Designing a minibinder against a HigA family antidote protein

The target is an addiction module antidote protein of the HigA family, from Alphaproteobacteria.

Target sequence: MPMKSPAHPGRLINSSLAELDLSVAQAAESLGVSRAQLHRVIAGDSALSPEMALRLEVVIGSTADHWLRIQAAYDTAQVRARAGEITRGLKRAVSRPQSQQRSA

Starting binder sequence: QRRELSEADVRQLDKALAILERALLPGASVLDVLRHGERNVPILRRILRRFGDDPREARKYFKIEVRGIIYFAEAHGRERYAREFRRILEIASR

Folding the sequences together gives this model.
Amino acid sequence: MPMKSPAHPGRLINSSLAELDLSVAQAAESLGVSRAQLHRVIAGDSALSPEMALRLEVVIGSTADHWLRIQAAYDTAQVRARAGEITRGLKRAVSRPQSQQRSA
Amino acid sequence: QRRELSEADVRQLDKALAILERALLPGASVLDVLRHGERNVPILRRILRRFGDDPREARKYFKIEVRGIIYFAEAHGRERYAREFRRILEIASR
């Protein structure tokens, strides 16, 4: 059964290249990036940066905002999987003036 | 190999086109598009015509957008919308 974690954003890039009949080499050339850089983003070894999102908007389609939101959704899911570690000892901030701590 | 699209299939593609038009407009978001799924097919027709006389190319770009919509729906636990757009993706792949 699928978990609620989203797939790697690179899989969406990879499926988009397949739709356009583009190899990674051809896509890297069109995007103006190295093959290595594109491979890392597709593999999920590098984040999809705002600059890459704009290049994807021009070359593949959609919008840079859309591509960035895909990356943000993935990043959020990854940190939520480690919530116990990341949030250990954290408490909800209390919105009150310092004078409230003096008691009446 | 390929089947002709039924009238119902055309209406479903018309709904999906509205999603893509909103997603391609300045300020539109995929979440806003997911909220209006039933109205999305006209934007698909405009996208298909935008790529000129090659509806196969337009369909490729449409499928890219629909996969993005499915991704967001799944990521936000909107399984009903994900299922609807998976069906739309199947229609576009015929």

None of these binders has been made or tested, so all structures and binding effects are predictions.

The first candidate puts alanine in place of Lys63 and proline in place of Arg67, and for this binder the pair is predicted to hinder binding. Both original residues, on binder helix 4, form salt bridges with target Glu19. The variant has no reliable pose, plausibly because it loses both charges and proline disrupts helices.

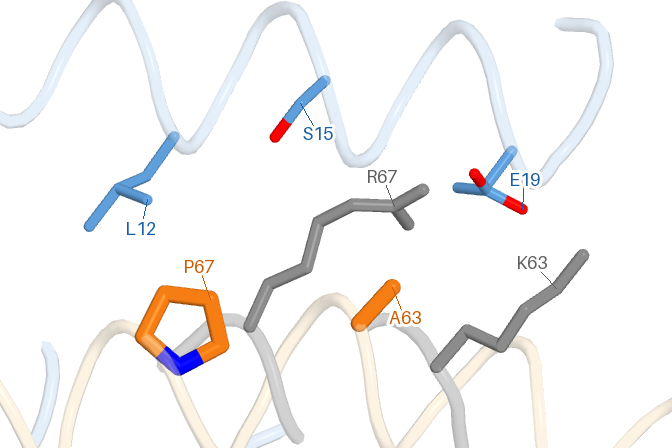
Alanine for Lys63 and proline for Arg67, with old side chains gray, new ones orange, and target Leu12, Ser15 and Glu19 blue. In every panel, a dashed line is a polar contact in that particular model; the text goes by what most predictions agree on, which may be fewer bonds.

Relative to the starting design, methionine in place of Gln1 and tyrosine in place of His76 strengthen the predicted association. Neither old residue has a steady contact. Now the backbone of loop residue Met1 hydrogen-bonds to target Arg80, while Tyr76 on helix 4 lies against target Arg69 and hydrogen-bonds to its backbone. The pose shifts, adding a salt bridge from binder Asp9 to target Arg69 while shedding some other contacts. Either change could be responsible, and both are carried forward.

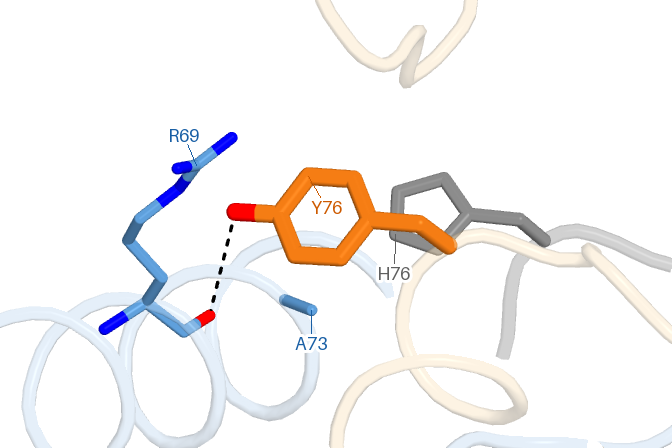
Tyrosine for His76, with target Arg69 and Ala73.

As for tyrosine in place of Arg46 and methionine in place of Tyr76, this candidate is modelled to bind more loosely than the best design so far. Arg46, on binder helix 3, forms a salt bridge with target Glu57. Tyrosine cannot supply that charge, nor methionine the hydroxyl of Tyr76, which may be why no clear pose emerges.

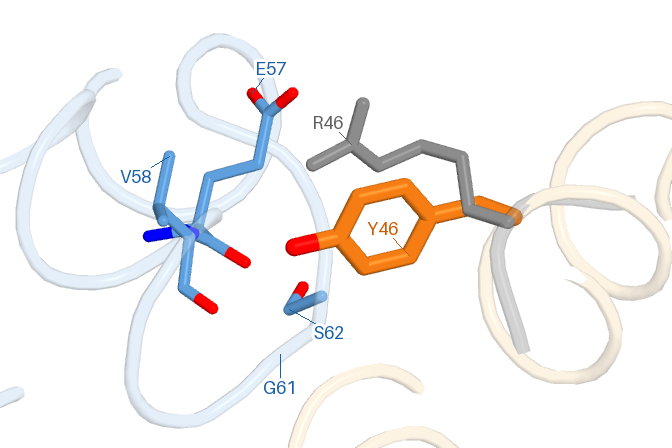
Tyrosine for Arg46, overlaid on the earlier pose, with target Glu57, Val58, Gly61 and Ser62.

If we introduce leucine in place of Lys60 and isoleucine in place of Arg67, we can expect much looser binding. Binder Lys60 only grazes target Glu19, whereas Arg67 pairs with its charge and rests on target Leu12. The new contacts are uncertain, but losing the salt bridge is a reasonable suspect.

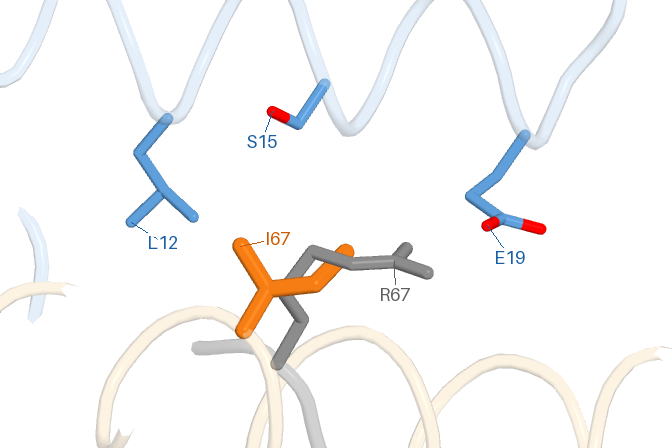
Isoleucine for Arg67, with target Leu12, Ser15 and Glu19.

Were the binder to take lysine in place of Arg3 and lysine in place of Glu65, the predicted result would be a large loss of binding. Loop residue Arg3 hardly reaches target Ala73, but Glu65 on helix 4 sits against target Gly61 and hydrogen-bonds to the backbone of target Ser62. The variant cannot be placed reliably, perhaps because a lysine side chain cannot accept that bond.

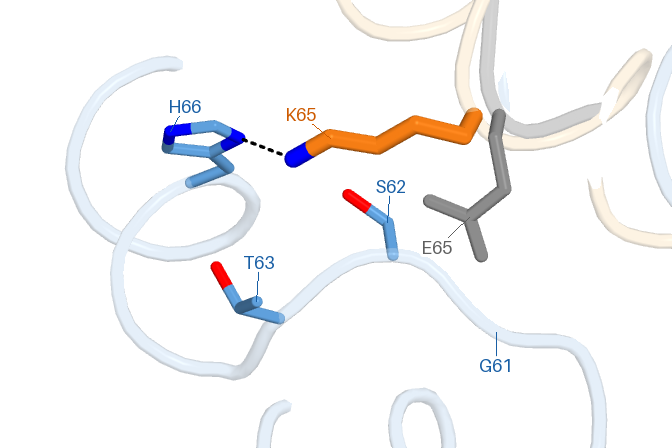
Lysine for Glu65, with target Gly61, Ser62, Thr63 and His66.

For this binder, glutamate in place of Asp9 with histidine in place of Tyr76 is computed to hinder binding. Glu9 on helix 1 keeps the salt bridge to target Arg69, but His76 gives up the tyrosine's hold on that residue and merely brushes target Ala73. Binder Met1 and Tyr71 also lose contacts, and new packing on target Leu20 and Ile60 apparently does not compensate.

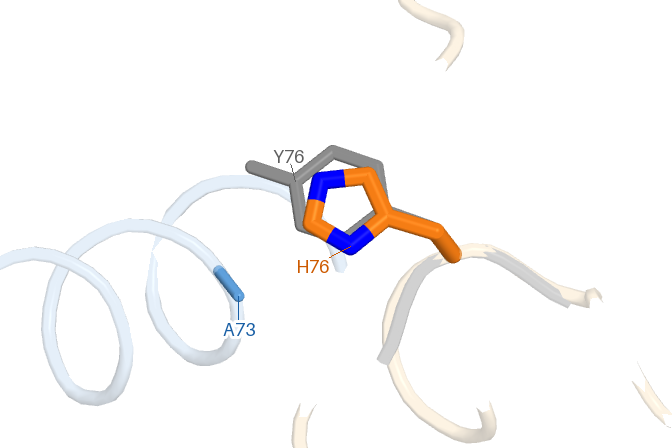
Histidine for Tyr76 near target Ala73, with the old binder overlaid on the new pose.

Relative to the best design so far, phenylalanine in place of Ile64 greatly weakens the predicted association. This helix 4 isoleucine nestles among target Ser16, Glu19 and Leu20. With phenylalanine there is no dependable pose, suggesting that the space suits a compact branched side chain better than a large ring.

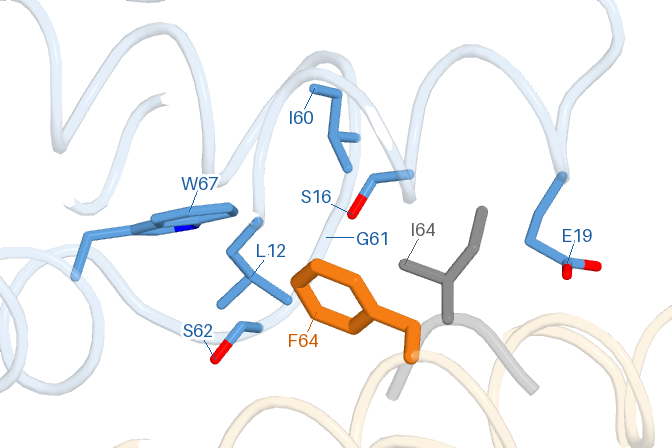
Phenylalanine for Ile64, with target Leu12, Ser16, Glu19, Ile60, Gly61, Ser62 and Trp67.

With glutamate in place of Lys63 and isoleucine in place of Glu65, the candidate is predicted to bind far more loosely. Its placement is unresolved, but Glu63 would presumably repel target Glu19, and an isoleucine side chain cannot hydrogen-bond to target Ser62.

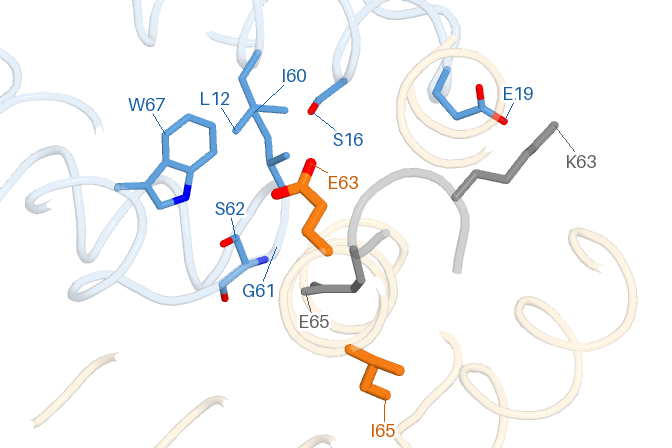
Glutamate for Lys63 and isoleucine for Glu65, overlaid on the earlier pose, with target residues including Glu19, Gly61 and Ser62.

If we put tyrosine in place of Leu5 and asparagine in place of Tyr71, we see looser modelled binding. Loop residue Leu5 only skims target Arg69, while Tyr71 on helix 4 covers target Ala7, Arg11 and Leu12. Asparagine is probably too short and polar for that patch, though there is no trustworthy pose to confirm it.

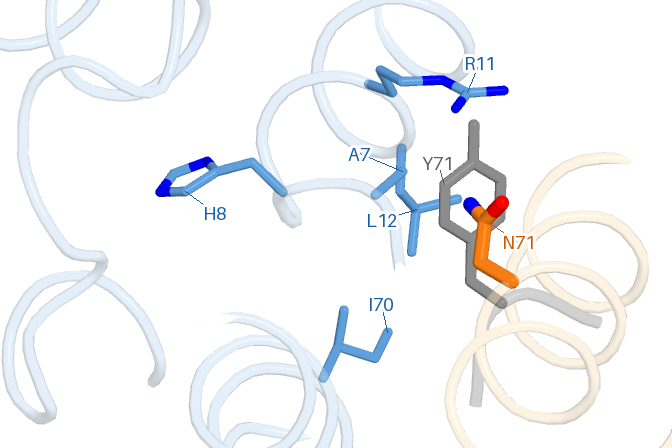
Asparagine for Tyr71, with target Ala7, His8, Arg11, Leu12 and Ile70.

Were the binder to carry glutamate in place of Asp9 and methionine in place of Lys63, predicted binding would fall sharply. The originals form salt bridges with target Arg69 and Glu19, respectively. Glutamate keeps its charge and methionine has none, which points toward position 63, but the changes come together and the new contacts are unknown.

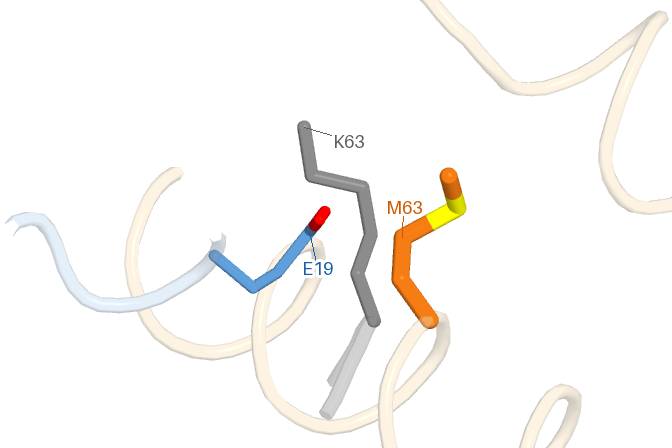
Methionine for Lys63, with target Glu19.

For this binder, arginine in place of Tyr61 with methionine in place of Lys63 is expected to hinder binding severely. Tyr61 on helix 4 leans on target Leu20, a nonpolar partner likely to suit arginine poorly. The lysine that pairs with target Glu19 is also gone, and no convincing pose remains.

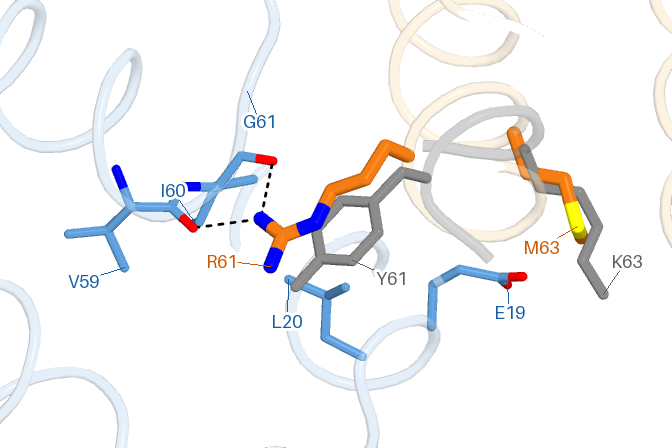
Arginine for Tyr61 and methionine for Lys63, with target Glu19, Leu20, Val59, Ile60 and Gly61.

Compared with the best design so far, glutamate in place of Tyr76 weakens the computed association. The pose becomes uncertain, but this lone change supports the idea that the tyrosine's packing and hydrogen bond at target Arg69 matter. An opposite charge near that arginine seems to be no substitute.

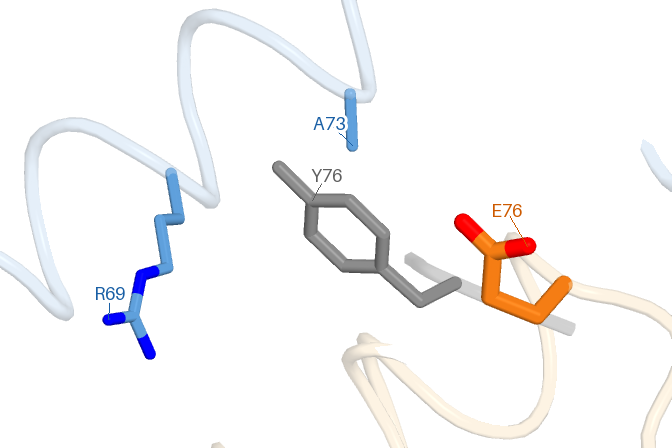
Glutamate for Tyr76, with target Arg69 and Ala73.

As for isoleucine in place of Glu65 and lysine in place of Glu79, the prediction is a looser hold on the target. Glu79, on binder helix 5, has no steady target contact. Suspicion therefore falls on losing the hydrogen bond from Glu65 to target Ser62, although the variant's own contacts are unclear.

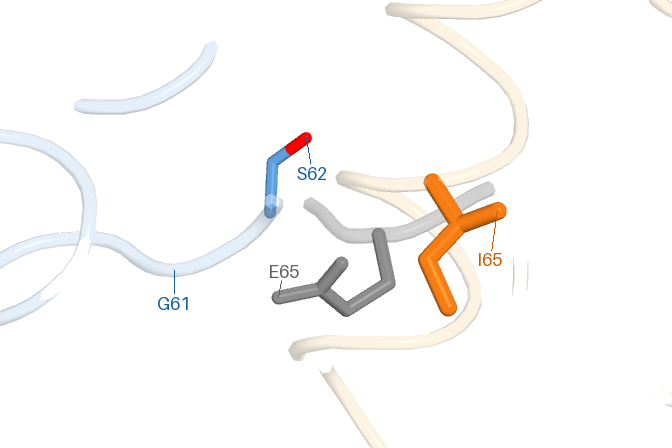
Isoleucine for Glu65, with target Gly61 and Ser62.

If we introduce arginine in place of Lys60, we can expect looser binding. The helix 4 lysine makes only glancing contact with target Glu19, and arginine preserves its charge, yet the variant has no settled pose. The contacts do not explain this result.

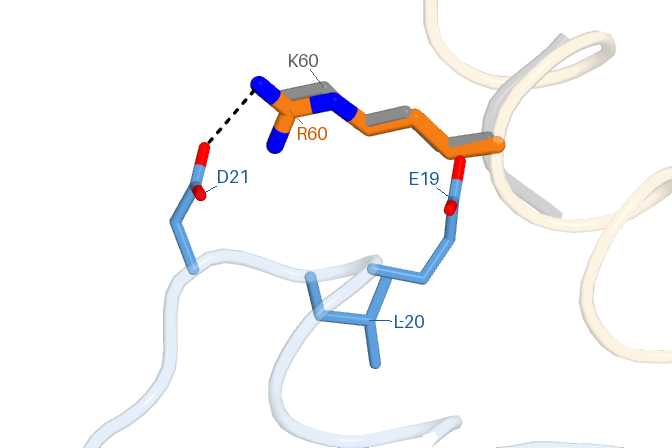
Arginine for Lys60, with target Glu19, Leu20 and Asp21.

Were the binder to take serine in place of Ile43, the result would be a large improvement in predicted binding. On helix 3, the isoleucine scarcely touches target His66, and the serine scarcely touches target Thr63. The gains appear elsewhere, as binder Arg3, Lys60 and Tyr61 settle against target Pro6, Leu20 and Ile60, respectively. Perhaps the smaller side chain lets the binder seat better. Ser43 is carried forward.

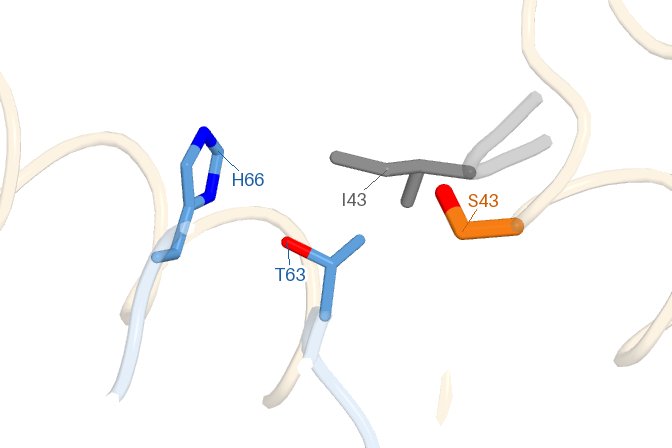
Serine for Ile43, with target Thr63 and His66.

For this updated binder, glutamate in place of Asp9 is predicted to hinder binding. The salt bridge to target Arg69 survives, but binder Arg3 loses its packing against target Pro6. The longer side chain may keep the charge pair at some cost to the surrounding fit. It could also have contributed to the earlier losses involving Glu9.

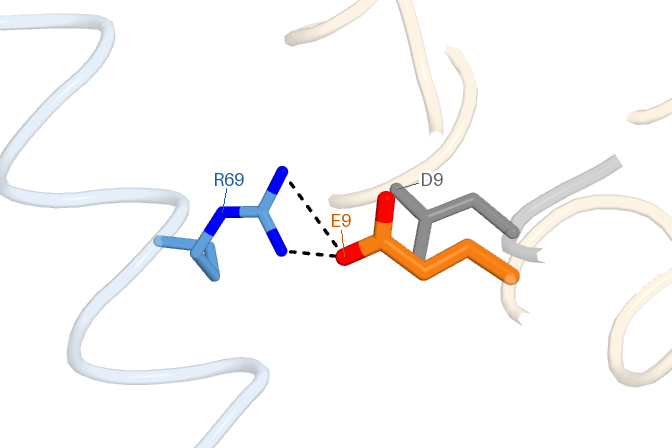
Glutamate for Asp9, with target Arg69.

Relative to the best design so far, alanine in place of Gly68 and methionine in place of Tyr71 strengthen the modelled association. On helix 4, Gly68 has only faint contacts, whereas Ala68 presses on target Leu12. Met71 keeps the tyrosine's contacts with target Ala7, Arg11, Leu12 and Ile70 and adds target Pro9. Alanine may steady the helix, and flexible methionine may follow this surface better, outweighing packing lost elsewhere, including on target Ile60. Neither is tried alone, and both are kept.

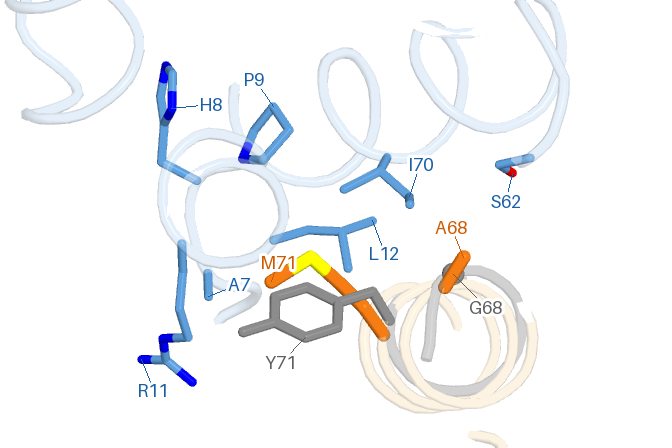
Alanine for Gly68 and methionine for Tyr71, with target residues including Ala7, Pro9, Arg11, Leu12 and Ile70.

That candidate is the best overall, combining Met1, Ser43, Ala68, Met71 and Tyr76. It is predicted to bind far better than the starting design, and its interface is modelled with confidence.

Final binder sequence: MRRELSEADVRQLDKALAILERALLPGASVLDVLRHGERNVPSLRRILRRFGDDPREARKYFKIEVRAIIMFAEAYGRERYAREFRRILEIASR

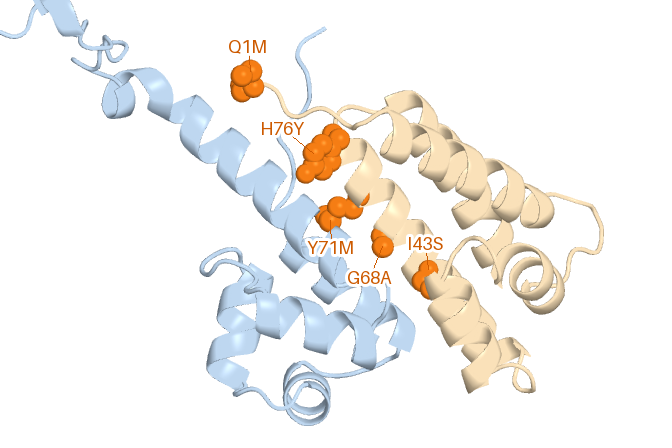
The final complex, with the target pale blue, the binder pale orange, and side chains that differ from the start as orange spheres.

The predictions favor an interface carried by binder helix 4. Its charged positions call for positive Lys63 and Arg67 beside target Glu19, and a hydrogen-bond acceptor, Glu65, at the backbone of target Ser62. For packing, they favor binder Tyr61 and compact Ile64 against target Leu20, small Ala68 and flexible Met71 around target Leu12, and aromatic Tyr76 at target Arg69. Binder Phe72 also lies on target His66, Arg69 and Ile70, though it is never varied. Outside that helix, they favor a small serine at binder position 43, short acidic Asp9 facing target Arg69, and Arg46 against target Glu57.

The clearest binder changes to avoid, each tried alone, are phenylalanine at 64, glutamate at 76 or 9, and arginine at 60, so even preserving charge can cost predicted binding. Paired changes also argue, less directly, against removing the positive charges facing target Glu19, replacing binder Glu65 with a nonpolar or positive residue, or putting a short polar side chain at binder position 71.